# Nanobody recognition of a Streptomyces acylphosphatase

The surface that this nanobody covers on acylphosphatase from Streptomyces coelicolor comprises a helix bearing exposed aromatic side chains, together with neighbouring loops and strands. Every structure and binding effect described here is a computational prediction rather than a measurement.

Target sequence: MSEDVRLVAWVRGQVQGVGFRWFTRARALELGGMSGFALNLGDGRVQVVAEGPRERCEGLLEWLRGDDTPGRVDGVTEIWDTPRGGYEGFAIR

Starting nanobody: QLQLVESGGGLVQAGGSMRLSCAASRNIDNYLVGWHRQAPGKQRELVAKIFGDFTYYADSVKGRFTISRDNTKNTVYLQMNSLKVEDTAVYYCAARSPGEPRYYWGQGTQVTVSS

Computed backbone of the complex, before any changes:
Amino acid sequence: MSEDVRLVAWVRGQVQGVGFRWFTRARALELGGMSGFALNLGDGRVQVVAEGPRERCEGLLEWLRGDDTPGRVDGVTEIWDTPRGGYEGFAIR
Amino acid sequence: QLQLVESGGGLVQAGGSMRLSCAASRNIDNYLVGWHRQAPGKQRELVAKIFGDFTYYADSVKGRFTISRDNTKNTVYLQMNSLKVEDTAVYYCAARSPGEPRYYWGQGTQVTVSS
Repeated sequence: MSEDVRLVAWVRGQVQGVGFRWFTRARALELGGMSGFALNLGDGRVQVVAEGPRERCEGLLEWLRGDDTPGRVDGVTEIWDTPRGGYEGFAIR
Repeated sequence: QLQLVESGGGLVQAGGSMRLSCAASRNIDNYLVGWHRQAPGKQRELVAKIFGDFTYYADSVKGRFTISRDNTKNTVYLQMNSLKVEDTAVYYCAARSPGEPRYYWGQGTQVTVSS
């Protein structure tokens, strides 16, 4: 049985107004098995919360750091935590 | 299905210029479009990308290459100036929309820069 985890990532760079949250949702759904959201923060970062199997959340984190995102990612800070539940699908907030 | 066809490659002298075109089979206004290249024995690398008004360039081509789009022709361009031998590669156009899981690739166009 795979272990579910909670990924919280903060993405900085040119990541707002460039389609970043939409592409993040698309990647999360492509990988599958995760729920959560992507949220524009008032300071220009995007917060990404994903709950699901560790390997799926790790895949999403790798994508956030890679070259396939819209915009320009200057860095990603993440924490790992236990799932809280209560998400339906992967939302754009 | 989205199809992408690259054109404009060929042989050019170092210091020269060349423009690549990526013609799409349908409207790509809402697509993230990128130019990638693969030199012999190397991994494919991103060269430039465009989404909406945002553009991005790899450090190795900044100031020399310009990505642009003409939405009336469903075409994305890569203008390559001050070409170097190290720019020799097969250049690929790639596109993806947020609403689709599919990443579309062209078949590539060869650029050869001679000294």

Numbering is sequential along each chain and follows no antibody scheme. Initially, binder L32 in CDR1 lies against target F23 and P70. In CDR2, K49 hydrogen-bonds to the backbone of target D67, T69 and G71, while binder F51, F54 and Y56 supply aromatic contacts. R96 and P98 in CDR3 meet the helix, and framework L46 touches target D67. Each design is compared with its parent, the best design up to that point.

## 1. F54→N and R96→I

Combining F54→N in CDR2 with R96→I in CDR3 is predicted to leave binding about the same. F54 touches target Q14, V18, G71 and R72, whereas the smaller, polar asparagine keeps V18 and hydrogen-bonds to the G71 backbone. R96 rests against target F23, but isoleucine only grazes F23 and D68. New contacts from binder N30 to target W22, and from binder L32 to target D68 and T69, may offset the losses. The parent is kept.

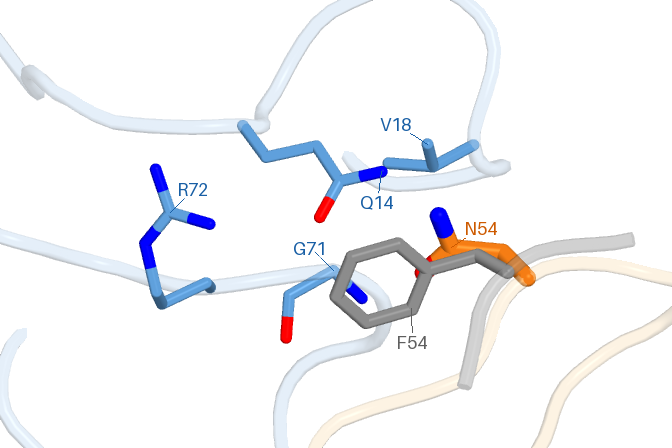
F54→N beside target Q14, V18, G71 and R72, with the old side chain gray, the new one orange and target residues blue. These views use one predicted model apiece and draw its polar contacts as dashes; the discussion ignores those that don't recur across predictions.

## 2. F51→Y and Y56→N

With F51→Y and Y56→N in CDR2, the nanobody is predicted to bind more tightly. Y51 preserves the phenylalanine's contacts with target V18, G19 and F23 and also reaches P70. N56 still meets target R72 despite losing the ring. Fuller coverage of the nonpolar patch may help, although this comparison cannot separate the edits. Both carry forward.

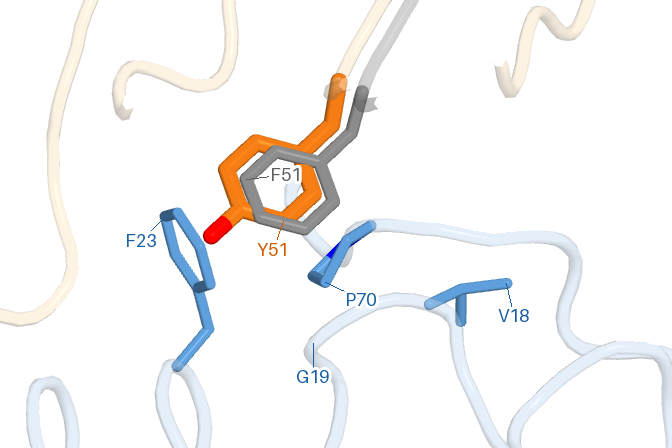
F51→Y beside target V18, G19, F23 and P70.

## 3. Y51→F and F54→Y

The CDR2 edits Y51→F and F54→Y are predicted to weaken binding. Position 51 keeps its partners without the hydroxyl. Position 54, gaining a hydroxyl, retains target V18 but exchanges Q14 and G71 for G17. In CDR3, R96 loses target F23 and P101 loses target E30, suggesting a shift in how the binder sits. Neither edit is retained.

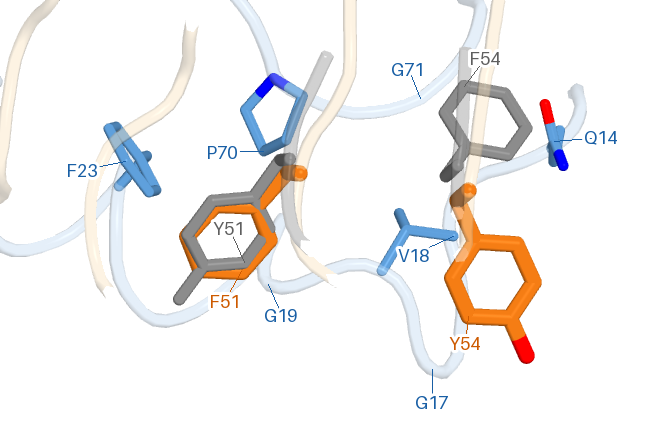
Y51→F and F54→Y with target Q14, G17, V18, G19, F23, P70 and G71.

## 4. T55→I, P101→L and Y103→T

A design carrying T55→I in CDR2 with P101→L and Y103→T in CDR3 is expected to be a stronger binder. Position 55 has no persistent target contact before or after. P101 sits against target E30, whereas leucine only brushes A26 and E30. Shortening Y103 removes its contact with target D68, and binder N56 loses target R72. These sparser contacts do not explain the gain. This design becomes the parent.

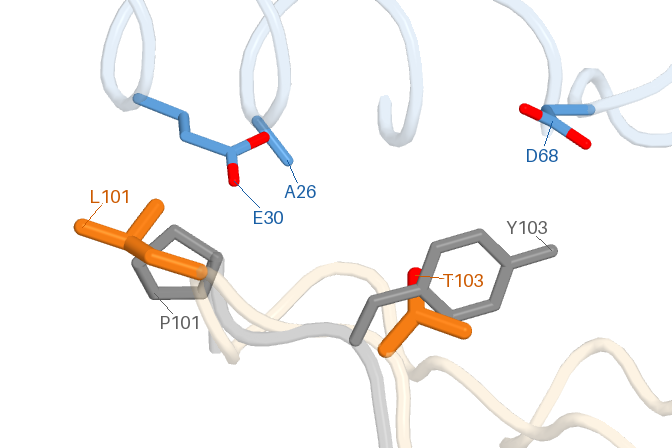
P101→L and Y103→T with target A26, E30 and D68.

## 5. D29→I, Y31→F and P98→A

Introducing D29→I and Y31→F in CDR1 with P98→A in CDR3 leaves predicted binding essentially unchanged. Neither CDR1 position engages the target steadily in either form, so the added hydrophobicity probably has nothing to cover. Alanine maintains the proline's contacts with target W22 and F23, and binder L32 gains target T69. The parent stands.

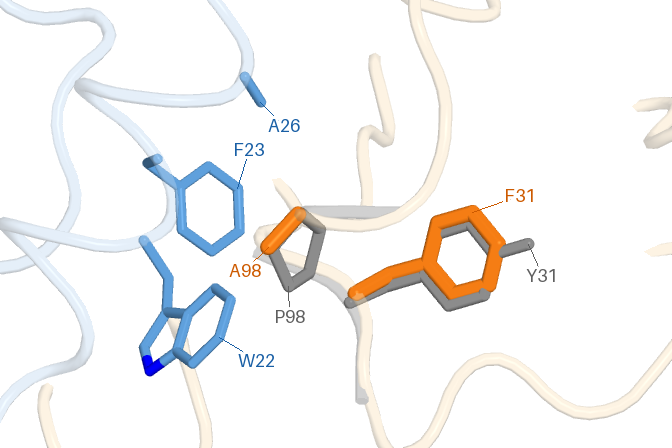
P98→A and Y31→F with target W22, F23 and A26.

## 6. N56→Y and P98→A

Together, N56→Y and P98→A are predicted to diminish binding. In the parent, N56 hydrogen-bonds to target Q14; tyrosine instead leans on target R72. A98 still meets target W22 and F23. Binder R96 loses its salt bridge with target E30, and binder Y51 loses target P70. These losses apparently outweigh gains that include hydrogen bonds from binder H36 and R96 to target D68. The edits are discarded.

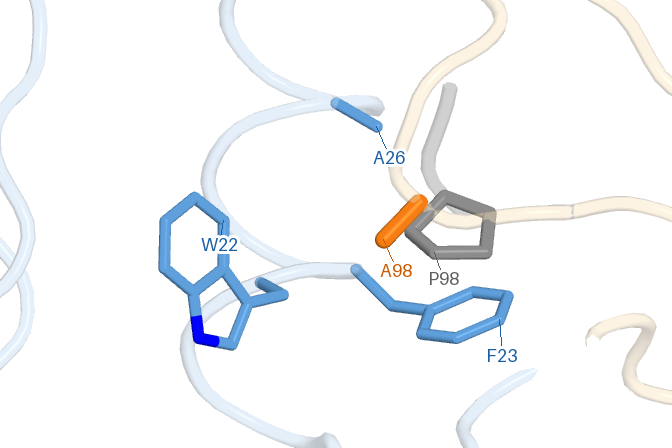
P98→A beside target W22, F23 and A26.

## 7. R96→W and P98→W

With R96→W and P98→W in CDR3, the design is predicted to bind more weakly. R96 touches target F23 and pairs with E30, although it lies near the similarly charged R27. W96 spreads across target F23, A26, R27 and W63 but cannot form a salt bridge. W98 reaches the same target residues as proline, W22 and F23. Either the lost charge pair or the added bulk could be responsible. The parent remains.

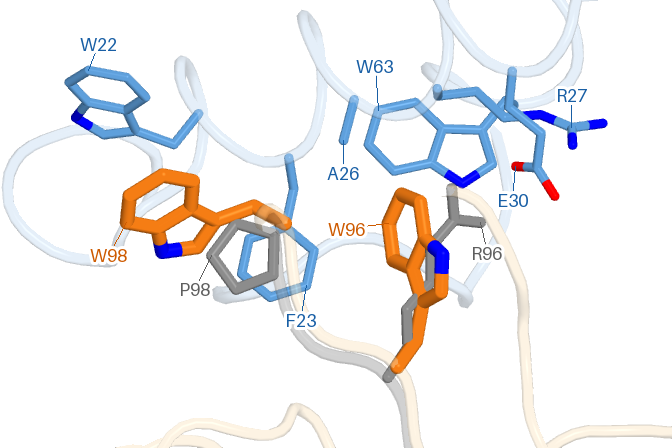
R96→W and P98→W with target W22, F23, A26, R27, E30 and W63.

## 8. E100→L

The single CDR3 edit E100→L is expected to give a weaker binder. Both side chains merely skim target A26, but binder P98 now loses target W22. Replacing a charged, probably solvent-facing residue with a hydrophobic one may alter how the loop meets the helix. Glutamate stays.

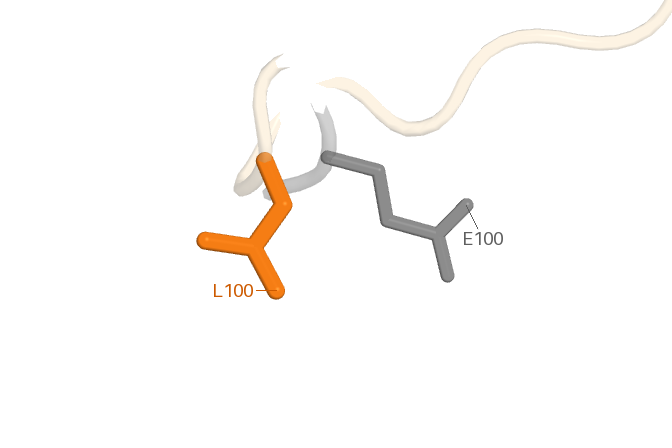
E100→L, with no target residue close enough to be drawn.

## 9. P98→A

On its own, P98→A has no appreciable predicted effect on binding. Alanine retains target W22 and F23, although binder Y51 loses target P70, so the proline ring appears dispensable. Because design 6 shares this parent, its weaker predicted binding points to N56→Y, at least alongside alanine at 98. The parent is unchanged.

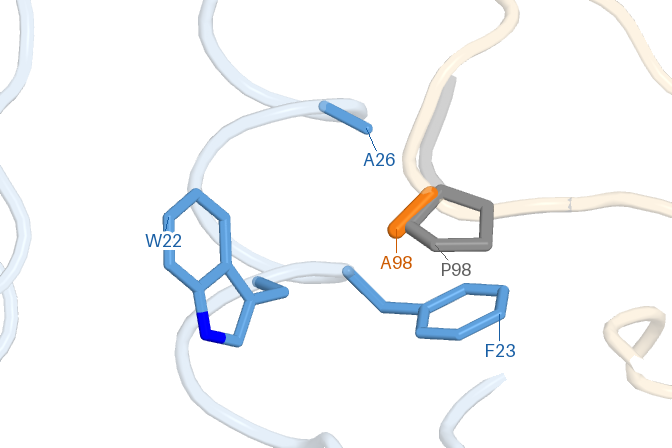
P98→A with target W22, F23 and A26.

## 10. Y51→M

Y51→M in CDR2 is predicted to weaken binding. Tyrosine spans target V18, F23 and P70, while methionine misses V18. Binder K49 also loses its hydrogen bond to the target G71 backbone, although binder N56 acquires one there and touches target R72. A flexible chain probably fills this site less well than a flat ring. Tyrosine is retained.

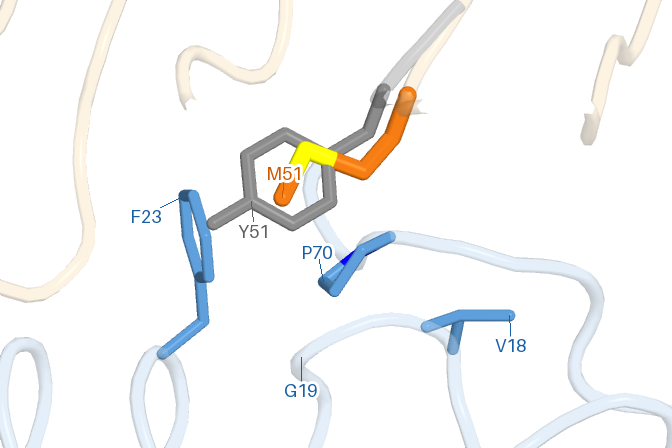
Y51→M beside target V18, G19, F23 and P70.

## 11. L32→Y and Y51→W

The design combining L32→Y in CDR1 and Y51→W in CDR2 is predicted to bind far more weakly. In the parent, both positions touch target F23 and P70, and Y51 also reaches target V18. The edited nanobody cannot be placed reliably, so its contacts are unknown. Enlarging side chains that share one patch plausibly overcrowds it. Both edits are dropped.

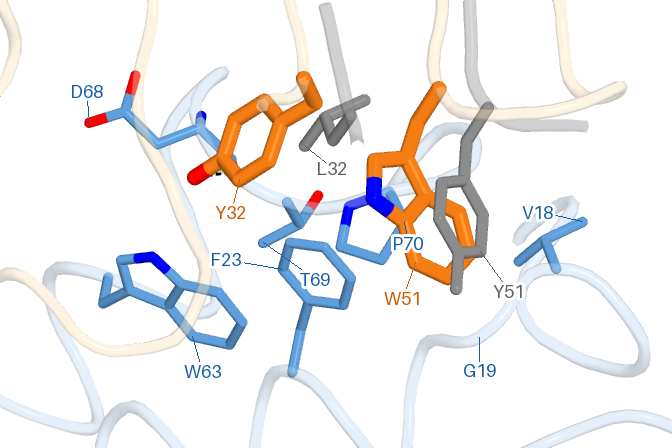
L32→Y and Y51→W with target V18, G19, F23, W63, D68, T69 and P70.

## 12. L32→M and Y51→F

Pairing L32→M with Y51→F is predicted to diminish binding. Methionine keeps the leucine's contacts with target F23 and P70 and adds T69. Phenylalanine holds target V18 and F23 but loses P70. As in design 3, the result is consistent with a useful hydroxyl at 51, but neither design isolates it. The parent is kept.

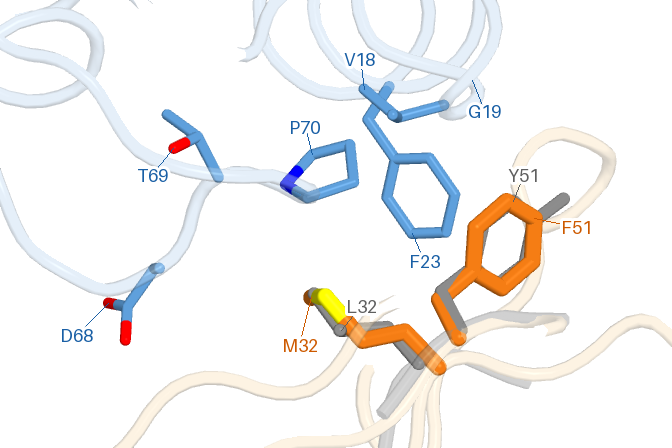
Y51→F and L32→M with target V18, G19, F23, D68, T69 and P70.

## 13. P98→L

With P98→L, the nanobody is expected to bind about as well as its parent. Leucine, like proline and alanine, lies against target W22 and F23, while binder L32 adds target T69. These rings seem to accept several aliphatic partners without rewarding extra size. Proline stays.

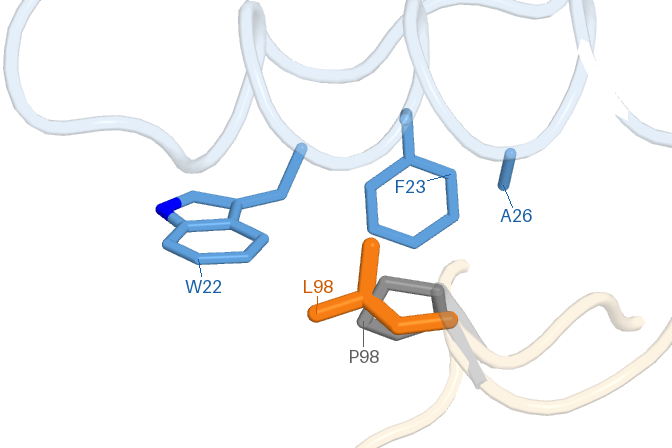
P98→L beside target W22, F23 and A26.

## 14. G99→A

G99→A in CDR3 is predicted to boost binding. Neither residue makes lasting contact with the target, so direct interactions do not explain the result. Alanine restricts the backbone more than glycine does and may steady the loop beside binder P98. The edit carries forward.

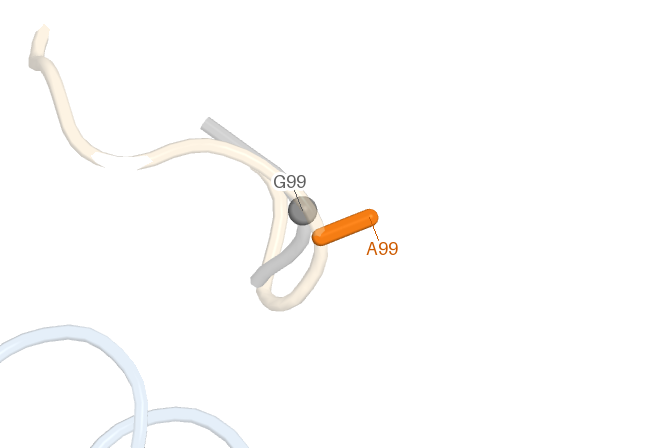
G99→A, with no target residue near enough to be shown.

## The resulting nanobody

Design 14 is the best overall, carrying F51→Y, T55→I, Y56→N, G99→A, P101→L and Y103→T. It is predicted to bind far more tightly than the starting nanobody, with moderate confidence in the modelled interface.

Final sequence: QLQLVESGGGLVQAGGSMRLSCAASRNIDNYLVGWHRQAPGKQRELVAKIYGDFINYADSVKGRFTISRDNTKNTVYLQMNSLKVEDTAVYYCAARSPAELRTYWGQGTQVTVSS

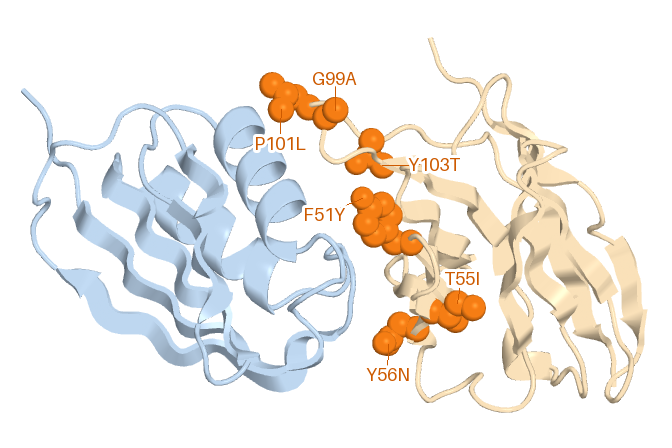
The final complex, with the target pale blue, the binder pale orange and side chains that differ from the start as orange spheres.

## What this target favors in a binder

The predictions favor a closely fitted nonpolar centre over target V18, F23 and P70, built from leucine at binder 32, tyrosine at 51 and phenylalanine at 54. Beside it, binder K49 hydrogen-bonds to the target loop backbone and binder L46 touches target D67, although neither is tested by an edit. At binder 56, small, polar asparagine appears preferable to tyrosine.

Along the helix, the best model has binder R96 against target F23, hydrogen-bonded to the A26 backbone and paired with E30. Its charge is not shown to be essential, since isoleucine is tolerated alongside F54→N in the starting design. Binder 98 accepts proline, alanine or leucine against target W22 and F23, and binder L101 covers target A26 and L29. Between them, the predictions favor alanine at 99 and glutamate at 100, despite little direct contact.

The predictions disfavor methionine at 51, leucine at 100, paired tryptophans at 96 and 98 and, most strongly, enlarging 32 and 51 together.